# Mutating a nanobody against a glutaredoxin domain-containing protein

The target was a glutaredoxin domain-containing protein from Gammaproteobacteria.

Target sequence: MSIIRFILGRIILILNQLTLPKPVARTAEQQIQINQLTQQLSLYEMLACPYCVKVRREFFRLGLNITTVDVKKNPAEMDRLVQHGGKFQVPCLKIVAQDDTIWLYESEQIIQHVHALLET

Starting nanobody, numbered sequentially along the chain: QVQLQESGGGLVQPGGSLRLSCAASGSISDIIVMGWYRQAPGKQREPVAISSRRGTTTYAEPVKGRFTISRDNAQNKVYLQMNSLKPEDTAVYYCWLLDFDTPEYSWGQGTQVTVSS

The two are predicted to dock like this:
């Protein structure tokens, strides 16, 4: 069982690497502004999760420098995701606001959120 | 230092309509994105609608075709027109925004929408 999951994970990562999309070109000044807009965001994820790969590919295409948190490698962060987000599910975008934190699940919702930020 | 105030919630029958309003005040330079989340009892907050700076709108699947987001940039307001309301739309609705010069997400206090037969 674990051998099959390991092999599938390796295949997903290899296919991702071989098919990376072309990133958006920006000036350095534009990139600093984008980094500021996304500094409150963290992607809770697992490296070989297919939906997480989908989100990371779109972040790469958009040139986003969003922090990733690997919940397999960080048990305390896995616990935080379950307790405060409400379920163990990745990908999940953590959004830090003034007096609150929002946990946005579902890869499509995460992608839609960052698209809205970038439509300037 | 942005403050958000929602209004327009209330009790409505299934099939009815409500229009939510959100007024933004404080240190606002250029609102990048505004939108609405909702939280039903015992559930997680979920996105409802997003309006980008250029006016592109995105809707969560359960509300497509029934809800319409709009914004008034001159008055720093966002609206949510909710038509054909269903009991499953019962939730607290929160307005939110991200401003450009102070890239910090801001939330309102929420307004209760109750749809009951």
């Amino acid at each position: 069982m674990s051998i099959i999951r390991f092999i599938l994970g390796r295949i997903i990562l290899i296919l991702n690497q071989l098919t990376l999309p072309k990133p958006v070109a920006r000036t350095a000044e534009q990139q600093i502004q984008i980094n500021q807009l996304t500094q409150q965001l963290s992607l809770y994820e697992m490296l070989a999760c297919p939906y997480c790969v989908k989100v990371r590919r779109e972040f790469f295409r958009l040139g986003l420098n969003i922090t990733t948190v690997d919940v397999k490698k960080n048990p305390a962060e896995m616990d935080r995701l379950v307790q405060h987000g409400g379920k163990f599910q990745v990908p999940c975008l953590k959004i830090v606001a003034q007096d609150d934190t929002i946990w946005l699940y579902e890869s499509e919702q995460i992608i839609q959120h960052v698209h809205a930020l970038l439509e300037t | 230092q942005v403050q958000l105030q929602e209004s327009g919630g209330g009790l409505v029958q299934p099939g009815g309509s409500l229009r939510l309003s959100c007024a933004a005040s404080g240190s606002i330079s250029d609102i990048i994105v505004m939108g609405w989340y909702r939280q039903a009892p015992g559930k997680q907050r979920e996105p409802v609608a997003i309006s980008s700076r250029r006016g592109t709108t995105t809707y969560a699947e359960p509300v497509k075709g029934r809800f319409t987001i709009s914004r008034d940039n001159a008055q720093n307001k966002v609206y949510l027109q909710m038509n054909s309301l269903k009991p499953e739309d019962t939730a607290v609705y929160y307005c939110w925004l991200l401003d450009f010069d102070t890239p910090e997400y801001s939330w309102g206090q929420g307004t209760q929408v109750t749809v009951s037969s």

All structures and effects on binding were computed by a predictive model, not measured.

## Trial 1: p.Leu98Phe

In the binder's CDR3 loop, Leu98 only grazed target Leu37 and Leu117. With phenylalanine, the design ranked better and became the parent sequence. The ring rested against both leucines, probably filling a hydrophobic gap that the smaller side chain had left open.

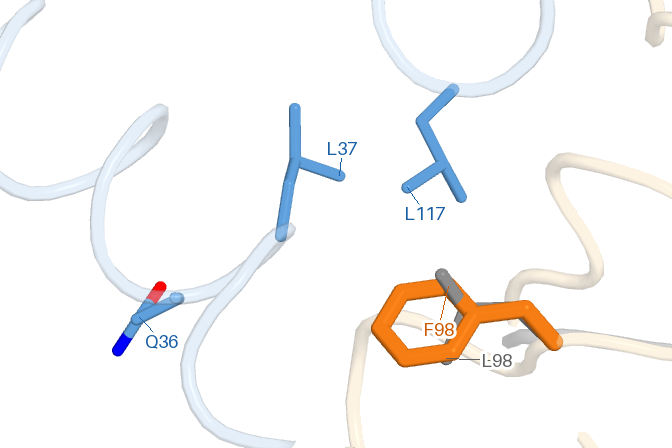
The p.Leu98Phe site, with the old side chain gray, the new one orange, and target Gln36, Leu37 and Leu117 blue. In every panel, a dashed line is a polar contact in that particular model; some don't hold up in repeat predictions, and the text doesn't count them.

## Trial 2: p.Arg53His + p.Phe98Leu

Arg53 in CDR2 brushed target Glu119, while Phe98 lay against the two target leucines. Computed binding fell sharply, and the pair was discarded. The binder could not be placed reliably. Losing the ring plausibly contributed, but the histidine's share was unknown.

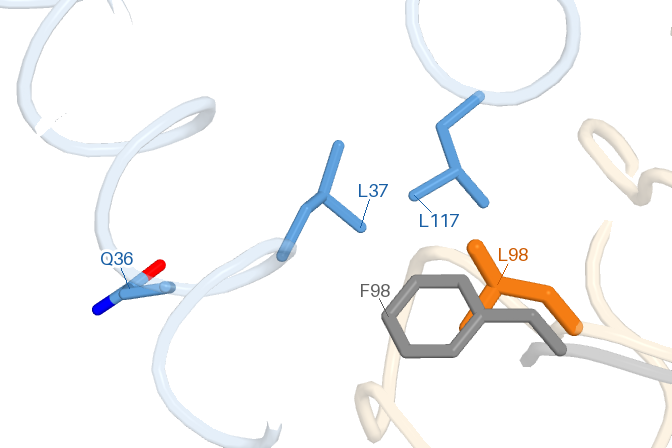
The p.Phe98Leu site with target Gln36, Leu37 and Leu117.

## Trial 3: p.Glu104Arg

CDR3's Glu104 made marginal contact with target Gln98. The arginine variant was predicted to bind more weakly and was dropped. Arg104 just reached target Gln40, while binder Phe100 left target Gln33 and Gln36 for Leu117. The charge reversal may have shifted the loop.

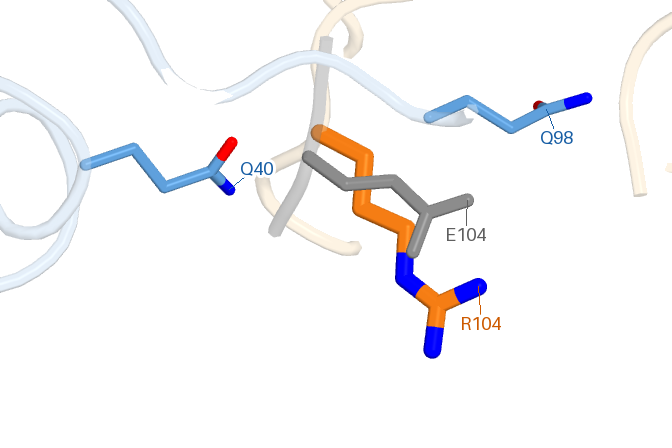
The p.Glu104Arg site with target Gln40 and Gln98.

## Trial 4: p.Thr58Tyr

Thr58 in CDR2 sat against target Gln112. Computed binding went up with tyrosine, which entered the parent sequence. Tyr58 kept that contact and added target His115 and Ala116, suggesting that a broad ring covered this helix face better than a short side chain.

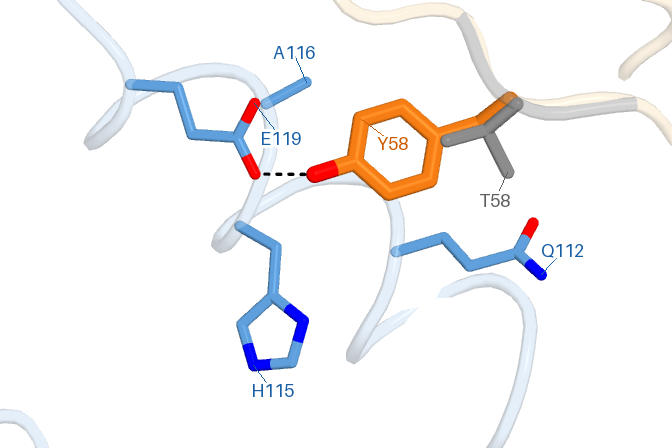
The p.Thr58Tyr site with target Gln112, His115, Ala116 and Glu119.

## Trial 5: p.Ser52His + p.Tyr58Arg

Both CDR2 residues faced one target helix, Ser52 at Ala116 and Glu119, and Tyr58 at Gln112, His115 and Ala116. The variant ranked far worse and was set aside. No dependable binding geometry emerged. Histidine may have crowded a small site, arginine may have replaced the ring poorly, or both.

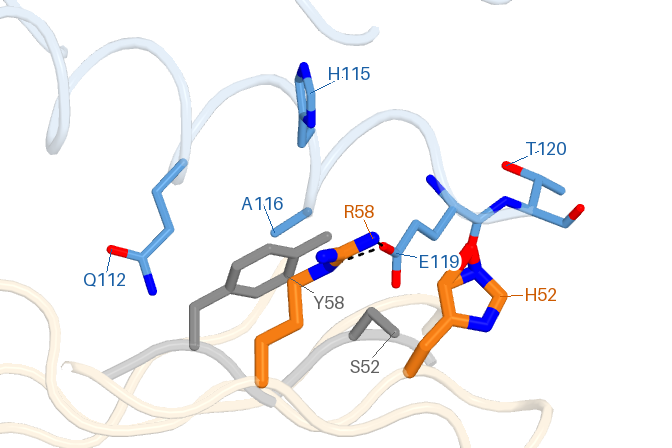
The p.Ser52His + p.Tyr58Arg sites with target Gln112, His115, Ala116, Glu119 and Thr120.

## Trial 6: p.Ile31Lys + p.Glu104Arg

Ile31 in CDR1 had no consistent target partner, and CDR3's Glu104 now leaned on target Gln98. This design was predicted to bind more tightly, so both mutations were kept.

Neither new side chain held a stable contact. Elsewhere, the backbone of binder Tyr59 gained a hydrogen bond to target Gln112, and hydrophobic contacts were both made and lost. These shifts did not clearly explain the gain. Arginine alone had hurt in trial 3, but the parent sequence had since changed, so lysine's effect was not isolated.

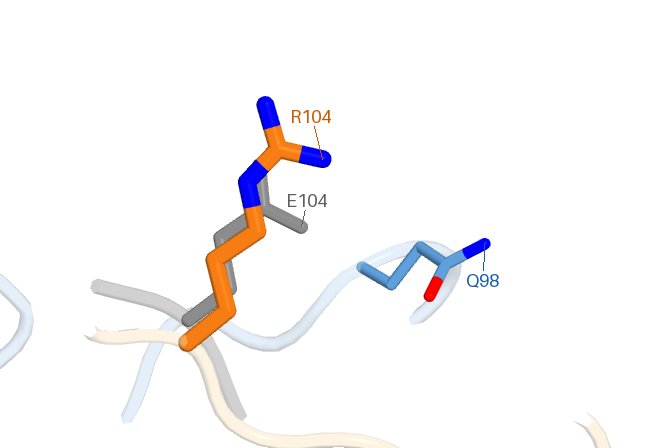
The p.Glu104Arg site with target Gln98.

## Trial 7: p.Ser52Thr + p.Phe100Gly

Binder Ser52 touched target Ala116 and Glu119, and Phe100 in CDR3 touched target Leu37 and Leu117. Together the mutations raised computed binding and were carried forward.

Thr52 retained serine's partners and hydrogen-bonded to Glu119. Gly100 only skimmed target Leu37 and Thr120, while binder Lys31 and Phe98 settled against Thr120. Threonine's methyl group may have oriented its hydroxyl, or removing a bulky ring may have let the loops resettle.

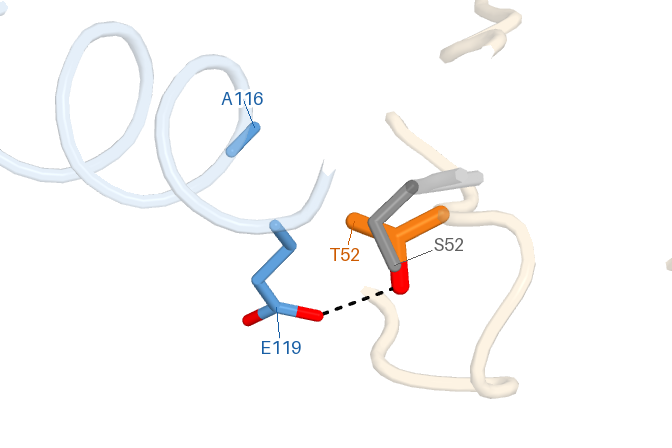
The p.Ser52Thr site with target Ala116 and Glu119.

## Trial 8: p.Ile32Asn

CDR1's Ile32 lightly touched target Thr120. Asparagine left the ranking about level and was not adopted. Its contact was equally faint, so polarity probably mattered little at this edge of the interface.

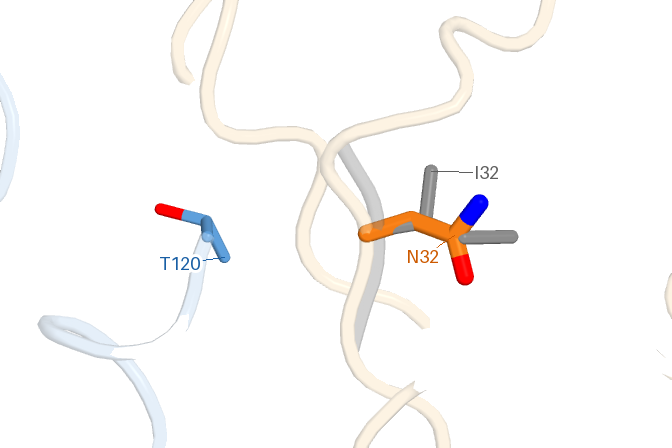
The p.Ile32Asn site with target Thr120.

## Trial 9: p.Arg54His + p.Tyr105His

Arg54 in CDR2 grazed target Glu119. Tyr105 in CDR3 nestled among target Gln40, Ile95 and His113, hydrogen-bonding to the last. The variant was predicted to bind far more weakly and was rejected.

His54 remained peripheral. His105 met target Ile95, Ala97 and Leu117 and formed a backbone hydrogen bond with Gln98, but lost Gln40 and His113. That loss was a likely cause, although the paired mutations prevented a firm assignment.

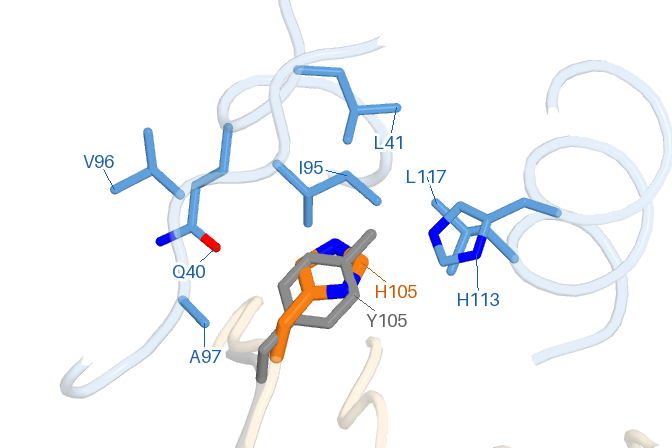
The p.Tyr105His site with target residues including Gln40, Ile95, Ala97, His113 and Leu117.

## Trial 10: p.Asp30Ser

Asp30 in CDR1 lacked a lasting target contact. Computed binding hardly moved, and the parent sequence stood. Ser30 likewise found no partner, which probably explained the indifference despite some rearranged CDR2 contacts.

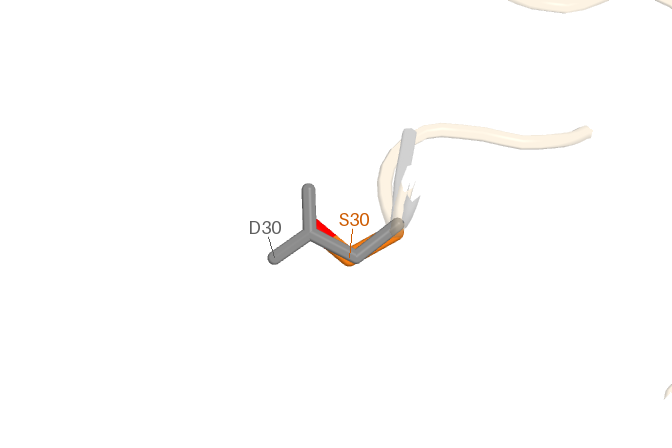
The p.Asp30Ser site, with no target residue near enough to draw.

## Trial 11: p.Asp101Val

Although in CDR3, Asp101 did not consistently engage the target. The valine variant ranked about the same and was not kept. Val101 was also unengaged, and a new hydrogen bond from binder Arg53 to the backbone of target Thr120 brought no evident benefit.

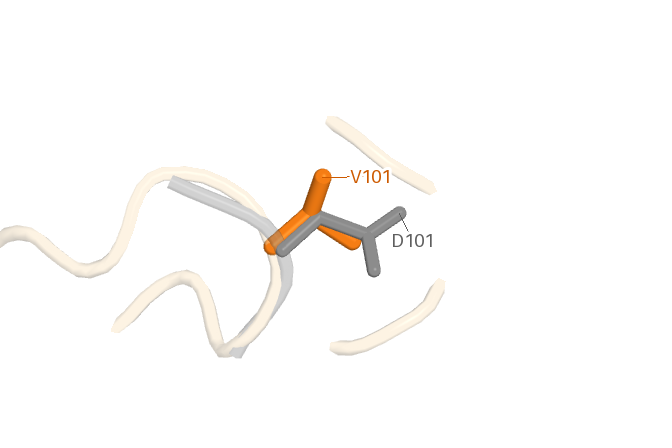
The p.Asp101Val site, with no target residue within drawing range.

## Trial 12: p.Ile32Met + p.Tyr105Leu

Binder Ile32 brushed target Thr120, while Tyr105 held target Gln40, Ile95 and His113. Computed binding went down steeply, and neither mutation was retained. Met32 had no regular partner, and Leu105 rested only on target Ala97. Leucine presumably lacked the reach and hydroxyl to replace tyrosine, though methionine could have contributed.

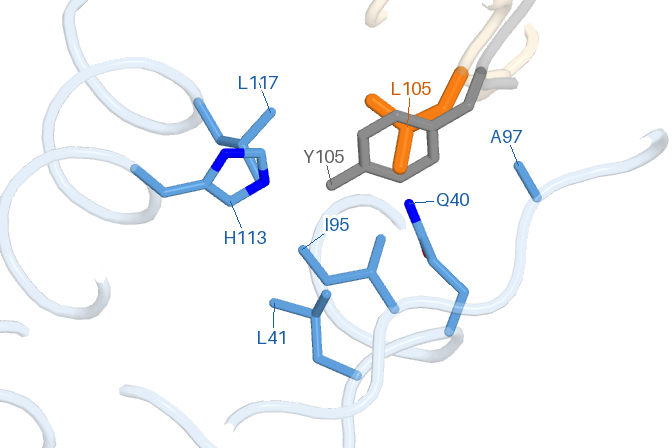
The p.Tyr105Leu site with target residues including Gln40, Ile95, Ala97 and His113.

## Trial 13: p.Ile32Thr + p.Pro103His

Binder Ile32 skimmed target Thr120, and CDR3's Pro103 lay on target Gln36, its backbone hydrogen-bonded to Gln40. The ranking was essentially unchanged, so the parent sequence stayed. Thr32 remained marginal, while His103 contacted target Gln36 and Leu37 without the hydrogen bond. Gains and losses may have cancelled.

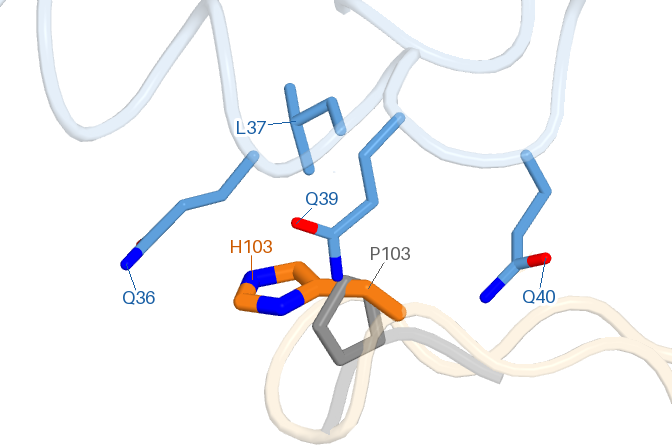
The p.Pro103His site with target Gln36, Leu37, Gln39 and Gln40.

## Trial 14: p.Lys31Thr + p.Tyr58Asn

Binder Lys31 touched target Thr120, while Tyr58 covered target Gln112 and Ala116 and hydrogen-bonded to Glu119. This pair ranked much worse and was abandoned. The modelled complex was too uncertain to yield contacts. Losing the ring at position 58 would fit trial 5, but both trials included another mutation.

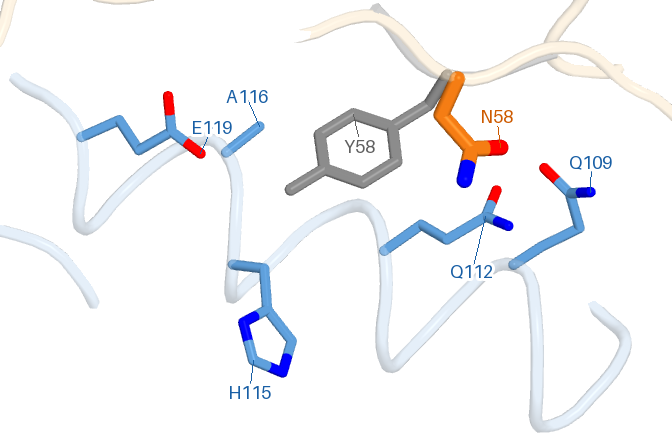
The p.Tyr58Asn site, overlaid on the parent sequence's pose, with target Gln109, Gln112, His115, Ala116 and Glu119.

## Trial 15: p.Tyr105Thr

Binder Tyr105 bridged target Gln40, Ile95 and His113. Threonine caused a large drop in computed binding and was discarded. It touched target Ala97 and made a backbone hydrogen bond with Gln98, but lost tyrosine's partners. This single mutation isolated the position's importance. Like histidine and leucine, threonine was probably too short to span the site.

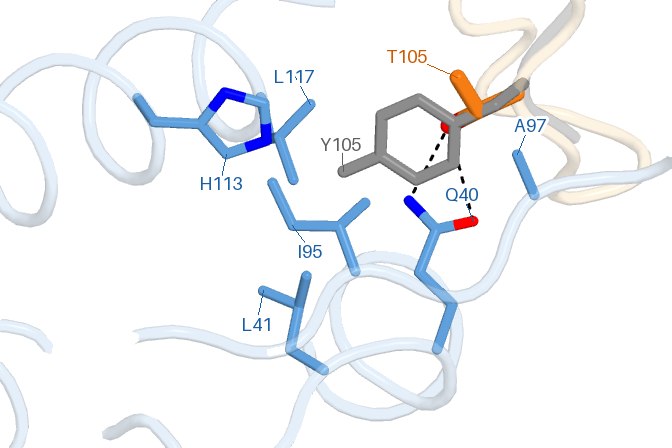
The p.Tyr105Thr site with target residues including Gln40, Ile95, Ala97 and His113.

## Trial 16: p.Ile50Leu + p.Tyr58His

In CDR2, Ile50 met target Ala116, and Tyr58 engaged target Gln112, Ala116 and Glu119. Predicted binding stayed similar, and the pair was not adopted. Leu50 preserved the Ala116 contact, whereas His58 kept only Gln112. A flat ring may therefore have mattered more here than tyrosine's hydrogen bond.

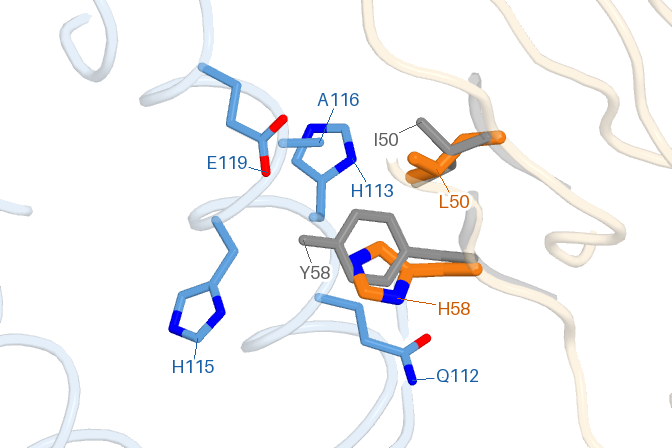
The p.Ile50Leu + p.Tyr58His sites with target Gln112, His113, His115, Ala116 and Glu119.

## Trial 17: p.Arg54Phe + p.Arg104Asn

Binder Arg54 just reached target Glu119, and Arg104 now hydrogen-bonded to target Gln98. The variant ranked roughly level with the parent sequence, which was retained. Phe54 lay against Glu119, while Asn104 only grazed target Gln40 and Gln98. Neither arginine seemed essential, although opposing effects could have balanced.

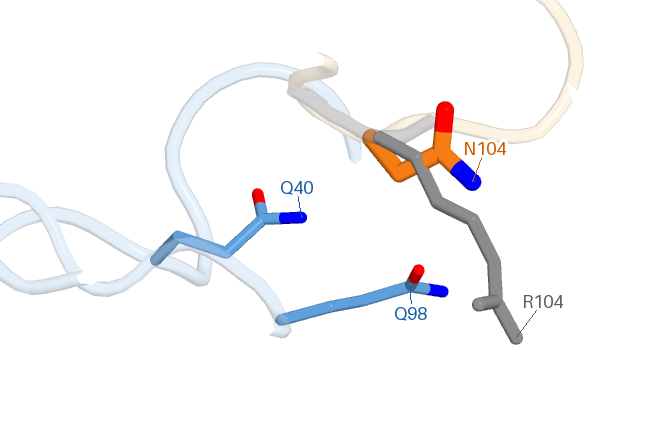
The p.Arg104Asn site with target Gln40 and Gln98.

## The design carrying p.Ile31Lys + p.Ser52Thr + p.Thr58Tyr + p.Leu98Phe + p.Phe100Gly + p.Glu104Arg

The best design came from trial 7. It ranked far better than the starting nanobody, and its interface was predicted with confidence.

Final sequence: QVQLQESGGGLVQPGGSLRLSCAASGSISDKIVMGWYRQAPGKQREPVAISTRRGTTYYAEPVKGRFTISRDNAQNKVYLQMNSLKPEDTAVYYCWLFDGDTPRYSWGQGTQVTVSS

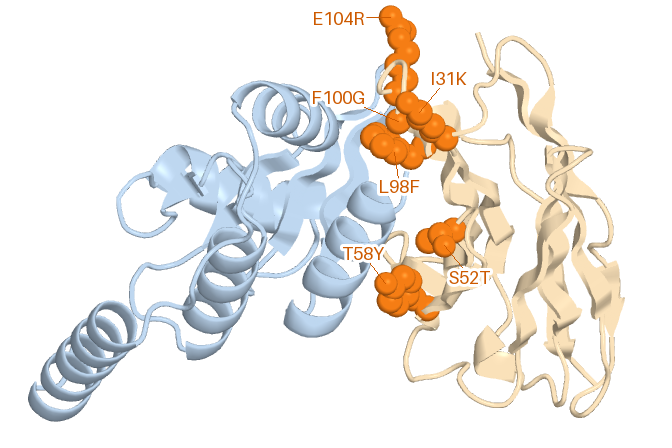
The whole final complex, with the target pale blue, the binder pale orange and the mutated side chains as orange spheres.

## What the predictions favored

The predictions favored aromatic side chains at three binder positions. Tyr105 spanned target Gln40, Ile95 and His113, Phe98 covered target Leu37 and Leu117, and Tyr58 lay along target Gln112 and Ala116. Histidine was tolerated at 58 alongside Leu50.

Small hydroxyl-bearing residues, binder Thr52 and Thr56, suited target Glu119. The pairs Thr52 with Gly100 and Lys31 with Arg104 were supported only as combinations. The binder's framework also contributed, though untested by mutation: Tyr37 and Trp107 met target Ile102, and Arg45 formed a salt bridge with target Asp100.

The clearest thing to avoid was a smaller side chain at binder position 105. The predictions also disfavored the combinations that removed the ring at 58 or 98, while the mutations tried at 30, 32 and 101 offered no gain.